# Shaping a nanobody against PemK

The target is the growth inhibitor PemK from Sphingomonas.

Target sequence: MTDFRPGALARVPFPYVDKNRLSHRPAVVVAVVPDGPEGPLLWVLMVTSAENPRWPGDIDVIDNHAAVGLPAPSLIRTAKIATVAARDAEWRGDIGPDLWAAVCERLGRHAQAWQSA

Starting nanobody, numbered sequentially along the chain: QVQLVESGGGLVQAGGSLRLSCAASGNISPINTVGWYRQTPGSQRELVATILIIGGKVAGNTNYVDSVKGRFTISGDNAKNTVYLQMSSLKPEDTAVYYCNLINTNLREGTSYEYWGQGTQVTVSS

Backbone model:
């Protein structure tokens, strides 16, 4: 089993847990919960195409997408957090310290906005 | 360095409710996954519920093991640095020692540190 760490890029099942859905998408690991019922659990941020409409808190990965393991220009969607089993995830790279710092800053902003609403 | 103190355990009849508390103290950096685990004698600890806390604030994301969905609720109180497990419709099979777990992720290093509380006994009589 691959040891994931915060800042890792993974391919994960998304967004459906339906057995008939085989869609996989890139995601950024933000935290790891060991010893879940089926092995470790990952908290992840979903990554989407840069061609999609922007959400507040999206982080552009446009010119540097290949360097971090993304096949196309992408958005790290920091407002879209999901939980997936680590056994269902495939390691694809690491977003690096600059993007990780941006992720953490955006997540701080989201937590504040959610409480204020 | 973080310290965790659980409270709220005890004896309760089946169908009853309890609220467990996990108070955290010490240097808590911005990304924390807080979980409740439980353990019966002769078994491994099993995850019950987790919550993601970012910047000292609840991010709103939770996860539950199937056997407690709809009966247990994990929540946080940012003002008290405390995470709760509200347990309702308790069953004898929920009898266990409940442990609070915190995994703290250091932003600069990307390194995670794990902390455990001492545990609190929950006993559900039939």
């Amino acid at each position: 089993m691959t040891d994931f760490r915060p800042g890792a890029l993974a391919r994960v099942p998304f967004p459906y847990v339906d057995k008939n859905r085989l869609s996989h998408r890139p995601a950024v690991v933000v935290a790891v919960v060991p010893d879940g019922p089926e092995g470790p659990l990952l908290w992840v941020l979903m990554v989407t195409s840069a061609e999609n409409p922007r959400w507040p808190g999206d982080i552009d990965v446009i010119d540097n997408h290949a360097a971090v393991g993304l096949p196309a220009p992408s958005l790290i969607r920091t407002a879209k957090i999901a939980t997936v089993a680590a056994r269902d995830a495939e390691w694809r790279g690491d977003i690096g310290p600059d993007l990780w710092a941006a992720v953490c800053e955006r997540l701080g902003r989201h937590a504040q906005a959610w409480q204020s609403a | 360095q973080v310290q965790l103190v659980e409270s709220g355990g005890g004896l309760v009849q089946a169908g009853g409710s309890l609220r467990l508390s996990c108070a955290a103290s010490g240097n808590i950096s911005p990304i924390n996954t807080v979980g409740w685990y439980r353990q019966t004698p002769g078994s491994q600890r099993e995850l019950v519920a987790t919550i993601l806390i970012i910047g000292g604030k609840v991010a709103g994301n939770t996860n539950y093991v199937d056997s407690v969905k709809g009966r247990f609720t994990i929540s946080g109180d940012n003002a008290k640095n405390t995470v709760y497990l509200q347990m309702s419709s308790l069953k004898p099979e929920d009898t266990a020692v409940y442990y609070c777990n915190l995994i703290n992720t250091n932003l600069r290093e990307g390194t995670s540190y794990e902390y455990w509380g001492q545990g609190t006994q929950v006993t559900v009589s039939s």

All structures and binding changes described here are computed predictions, not experimental observations.

## CDR1 and CDR3 near target W43 and W100

With the change T33->V in CDR1, affinity for the target will probably increase. The binder's threonine lies against target V33 and W43, and valine keeps only the W43 contact. The two side chains have much the same shape, so the likely benefit is a methyl group replacing a polar hydroxyl beside an aromatic ring. This variant becomes the working design.

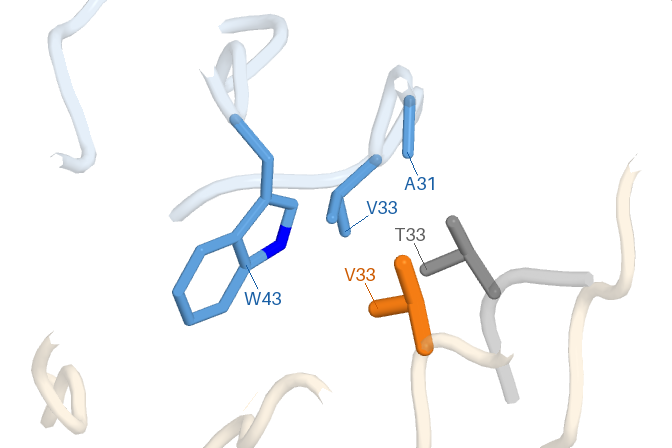
T33->V beside target A31, V33 and W43, with the old side chain gray, the new one orange and target residues blue. In every panel, a dashed line is a polar contact in that particular model; the discussion ignores those that don't recur across predictions.

Bearing L107->T in CDR3, the binder is predicted to bind more strongly. Both residues touch target C104 and form a backbone hydrogen bond to target W100. The new contacts arise nearby, where binder I31 meets that tryptophan and binder N106 hydrogen-bonds to it through the backbone. The shorter side chain may let the loops settle closer. The change is kept.

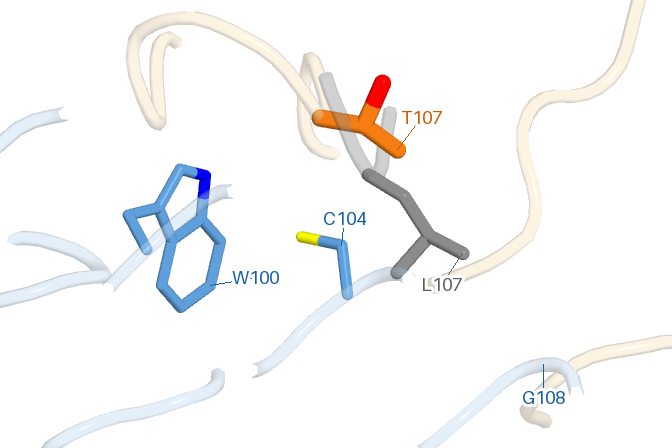
L107->T with target W100, C104 and G108.

Together, P30->L in CDR1 and G110->R in CDR3 are a predicted gain for binding. The binder's proline has no consistent partner, whereas leucine reaches target C104. Its glycine only grazes target P6 and W100, whereas arginine rests on W100 and forms a salt bridge with target D94, though close to the positive target R5. The pose also shifts, and neither change can take sole credit. Both enter the working design.

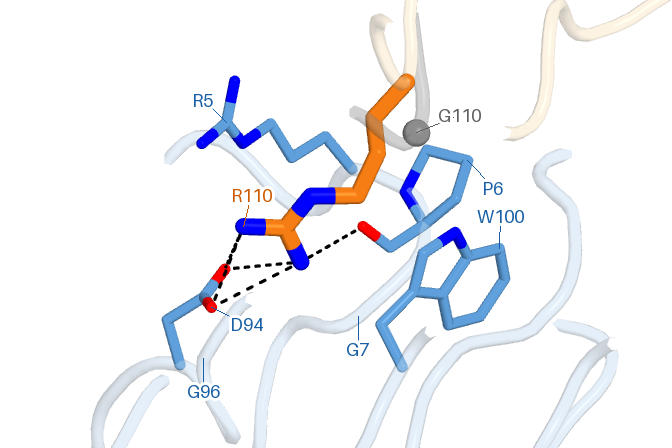
G110->R among target R5, P6, D94 and W100.

## CDR2 near target W43 and I81

With L52->E, affinity will probably fall sharply. The binder's leucine sits against target W43 and I81, while the glutamate variant cannot be placed reliably on the target. There are thus no new contacts to interpret, but burying a carboxylate against nonpolar side chains would be costly. Leucine stays.

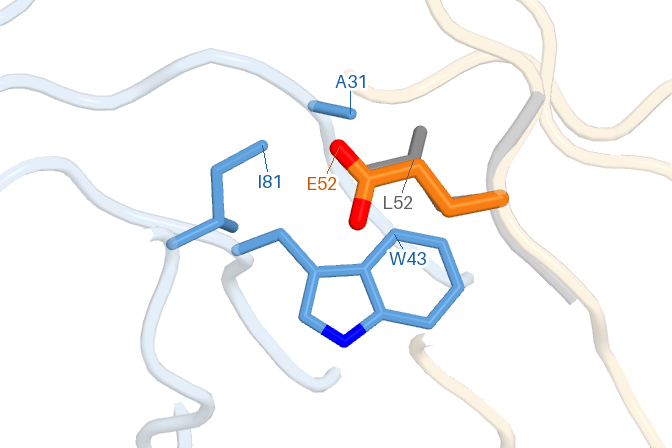
L52->E near target A31, W43 and I81, with the variant laid onto the earlier design's pose.

Carrying L52->W and A59->M, the binder is expected to bind much less strongly. Tryptophan keeps target W43 and I81 and adds target V30, while binder position 59 trades target W114 for H110. Farther off, binder Y37 and L47 lose interactions with target D35. The larger side chains may disturb the fit, though their effects cannot be separated. Neither is kept.

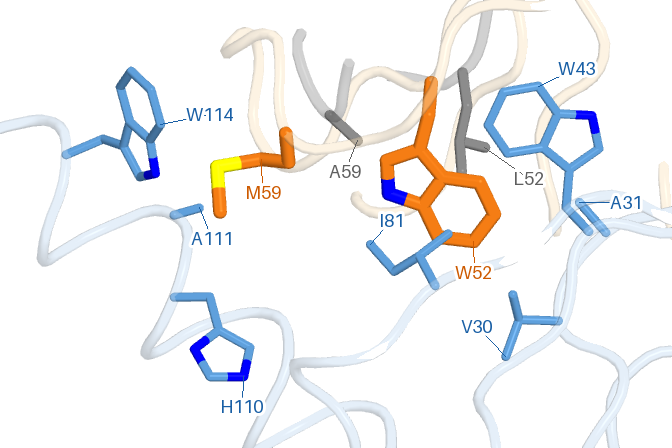
L52->W and A59->M with target V30, W43, I81, H110 and W114.

## The nonpolar face of CDR1

The pair L30->F and V33->F is a large predicted loss for binding. Binder position 30 moves from target C104 to G108, and position 33 adds target V30 and A31 to its W43 contact. The pose shifts, and binder Y37 leaves target D35. One or both rings may be too bulky for the earlier arrangement, so the working design is unchanged.

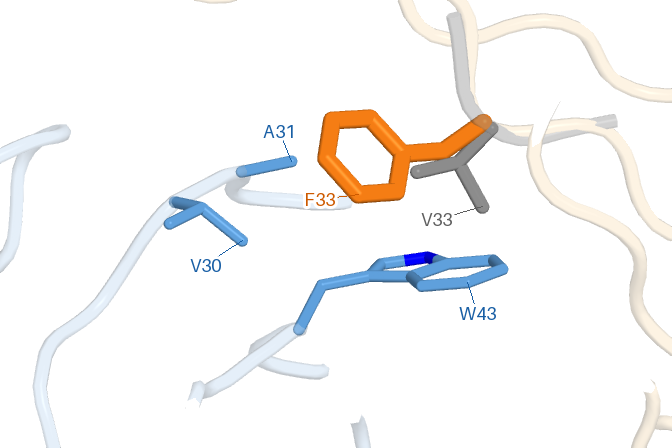
V33->F beside target V30, A31 and W43, with the old binder laid onto the new pose.

With I31->V, affinity will probably decrease. The binder's isoleucine spans target V30 and W100, but valine, one carbon shorter, reaches only V30. No other contact changes, which points to the lost tryptophan contact as the cause. Isoleucine is retained.

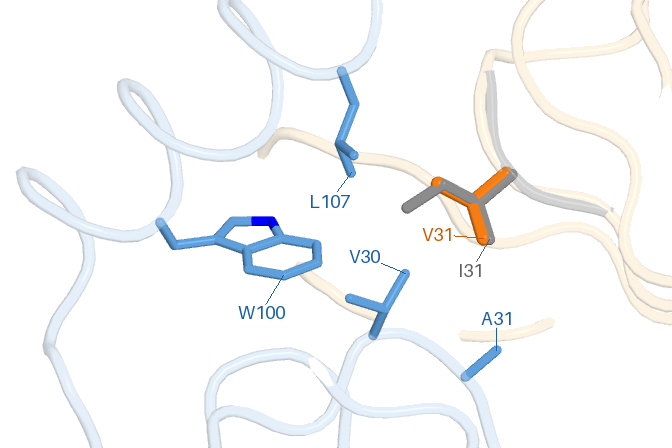
I31->V with target V30, A31, W100 and L107.

Bearing V33->A, the binder is predicted to bind far more weakly. Alanine still touches target W43, but the pose shifts: binder Y37 loses target D35, binder T50 loses target V33, and binder D66 approaches the similarly charged target E38. A lone methyl group probably fills too little of the space that valine occupies. Valine stays.

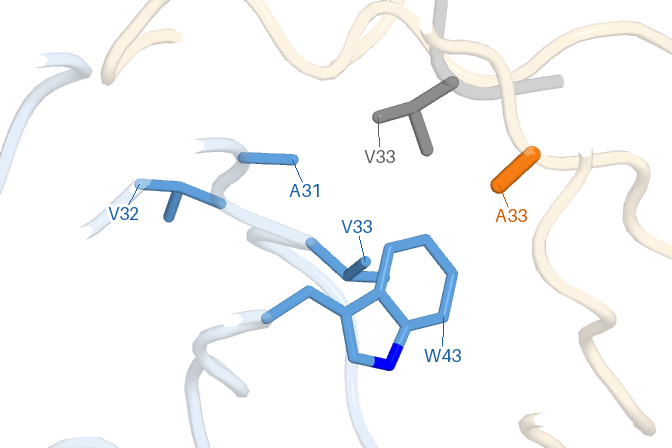
V33->A beside target A31, V32, V33 and W43.

## Binder position 51 and the surrounding loops

In the model, I51->R combined with R110->G makes little difference to binding. Binder position 51 in CDR2 only brushes target W43 with either side chain. Glycine at binder position 110 gives up the salt bridge to target D94 and most contact with W100, but also removes the positive charge near target R5. These effects may offset one another, or R51 may compensate. The salt bridge therefore looks dispensable in this combination. The working design keeps I51 and R110.

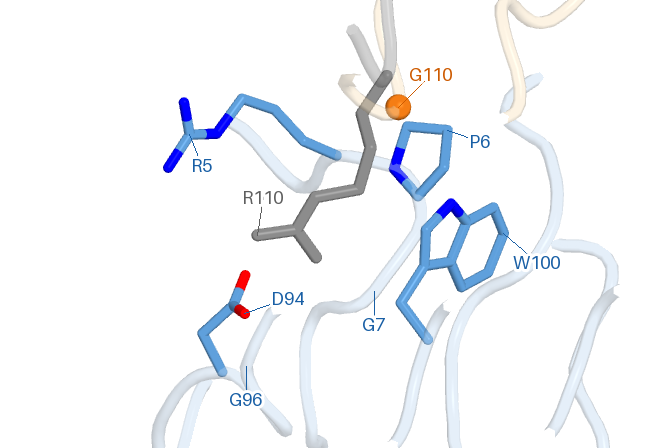
R110->G among target R5, P6, D94 and W100.

With I51->L, affinity will probably stay about the same. Leucine, like isoleucine, hardly meets target W43, so little depends directly on its shape. Binder N63 gains a hydrogen bond to target T83 while binder Y37 loses one to target D35. The change is not adopted.

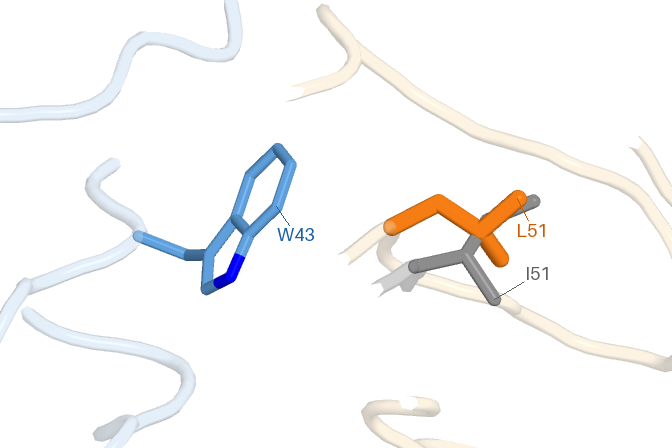
I51->L near target W43.

Carrying I31->W, the binder is expected to bind much less strongly. Tryptophan keeps target V30 and W100, adds C104 and L107, and hydrogen-bonds to the V30 backbone. However, the pose shifts, pulling binder L30 off target C104 and binder Y37 off target D35. The ring seems to win its contacts at the expense of the wider fit. Isoleucine remains.

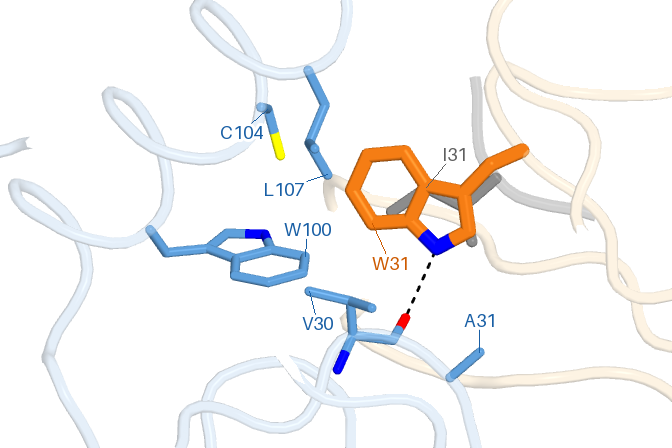
I31->W with target V30, W100, C104 and L107.

## Side-chain shape at binder position 52

The change L52->M is a predicted loss for binding. Methionine preserves the contacts with target W43 and I81 and extends to V30, but nearby binder T50 loses target V33 and W43. A flexible, unbranched chain may fill this site less snugly than leucine, despite being nonpolar. It is not kept.

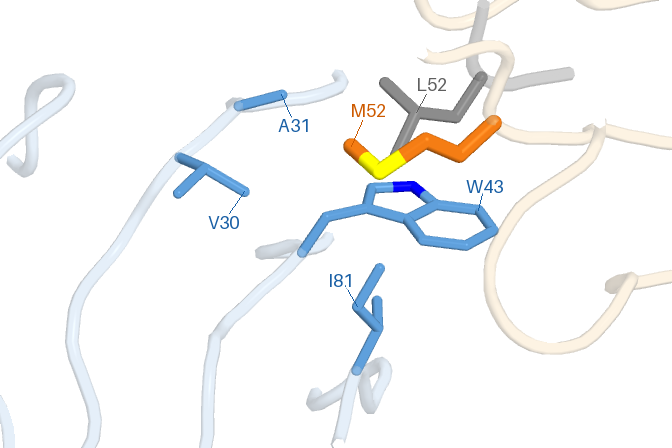
L52->M with target V30, A31, W43 and I81.

With L52->T, affinity will probably drop steeply. Threonine touches target W43 but no longer reaches I81, and binder I31 loses target W100. The side chain is both shorter and more polar than leucine, and either property could count against it on this hydrophobic patch. Leucine again stays.

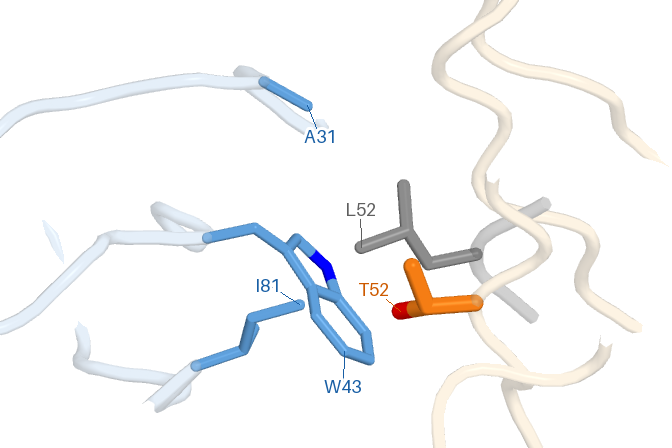
L52->T near target A31, W43 and I81.

Bearing L52->V and A59->V, the binder is predicted to bind far more weakly. Valine at binder position 52 still meets target W43 and I81, but position 59 loses target W114 and finds no stable replacement. The pose shifts, and binder Y37 separates from target D35. Shortening position 52 may force this adjustment, although the second change could also be responsible. Both are discarded.

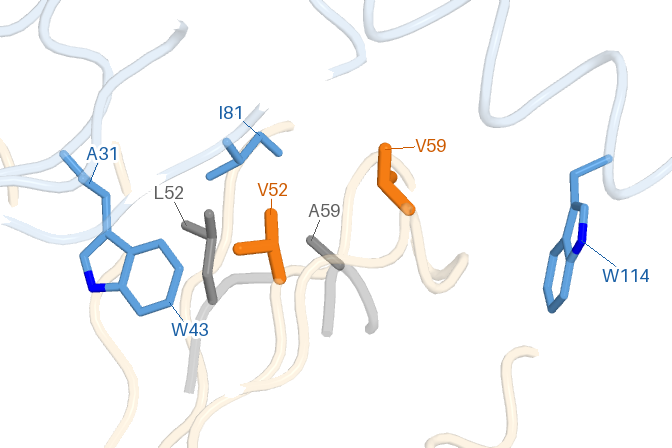
L52->V and A59->V with target A31, W43, I81 and W114.

## CDR2 and CDR3 near target W114 and C104

Taken together, I51->R and K57->R are a computed gain for binding. Binder position 51 remains marginal to target W43. At binder position 57, lysine touches target W114 and Q115, while arginine touches only W114. Elsewhere, binder I31 exchanges target V30 for L107, binder L52 gains target V30, and binder N63 hydrogen-bonds to target T83.

Arginine's flat guanidinium group can lie favorably against tryptophan, which may help, but neither change is tested alone. Binder Y37 loses its hydrogen bond to target D35 here too, so that loss by itself is a poor explanation for the weaker variants. Both arginines join the working design.

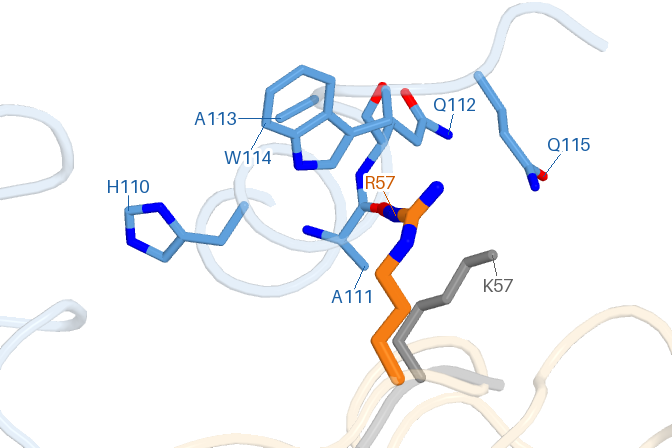
K57->R with target H110, A111, W114 and Q115.

With R51->M and T107->M, affinity will probably decrease. Binder position 51 still only skims target W43, and position 107 keeps its contact with target C104 and its backbone hydrogen bond to W100. Binder I31, L52 and V65 lose target L107, V30 and P37, respectively. The local contacts do not explain the result. It fits the earlier preference for threonine over a longer side chain, but either change may contribute. Neither is kept.

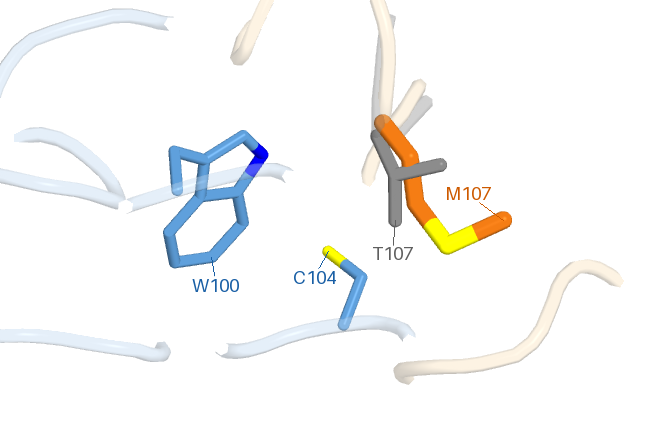
T107->M beside target W100 and C104.

## What the PemK surface favors

The best design carries P30->L, T33->V, I51->R, K57->R, L107->T and G110->R. It is predicted to bind far better than the starting nanobody, and its interface is modelled with confidence.

Final sequence: QVQLVESGGGLVQAGGSLRLSCAASGNISLINVVGWYRQTPGSQRELVATRLIIGGRVAGNTNYVDSVKGRFTISGDNAKNTVYLQMSSLKPEDTAVYYCNLINTNTRERTSYEYWGQGTQVTVSS

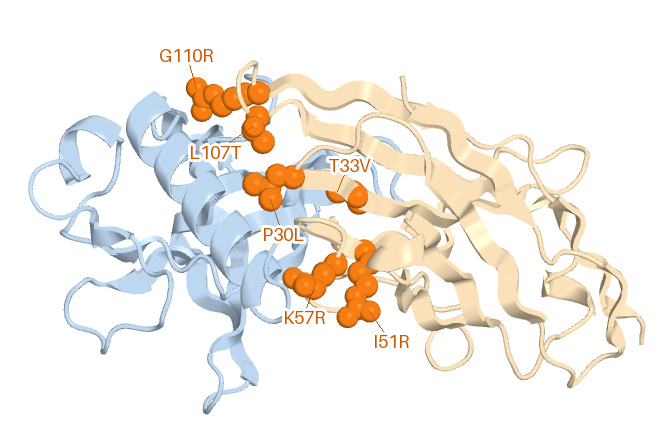
The whole final complex, with the target pale blue, the binder pale orange and the side chains that differ from the start shown as orange spheres.

The predictions favor medium-sized, branched, nonpolar side chains at the heart of the interface. Binder L52 covers target V30, W43 and I81, binder V33 rests on target W43, and binder I31 lies against target W100 and L107. Along that same target helix, binder L30 and T107 meet C104. The compact threonine is preferred to leucine at position 107, where the hydrogen bond to target W100 comes from the backbone.

Around this core, the favored design places binder R57 on target W114 and binder R110 by target W100 and D94, although neither arginine's individual benefit is established. Binder position 51 makes little contact and appears comparatively tolerant. The framework completes the interface, with binder Y37 on target D35, N63 on target L41 and T83, and V65 on target P37.

The predictions argue against charge or polarity at binder position 52, against shrinking positions 31, 33 or 52, and against aromatic bulk at these sites, most clearly at position 31. What they favor is a side chain sized to its site, even when a larger one would touch more of the target.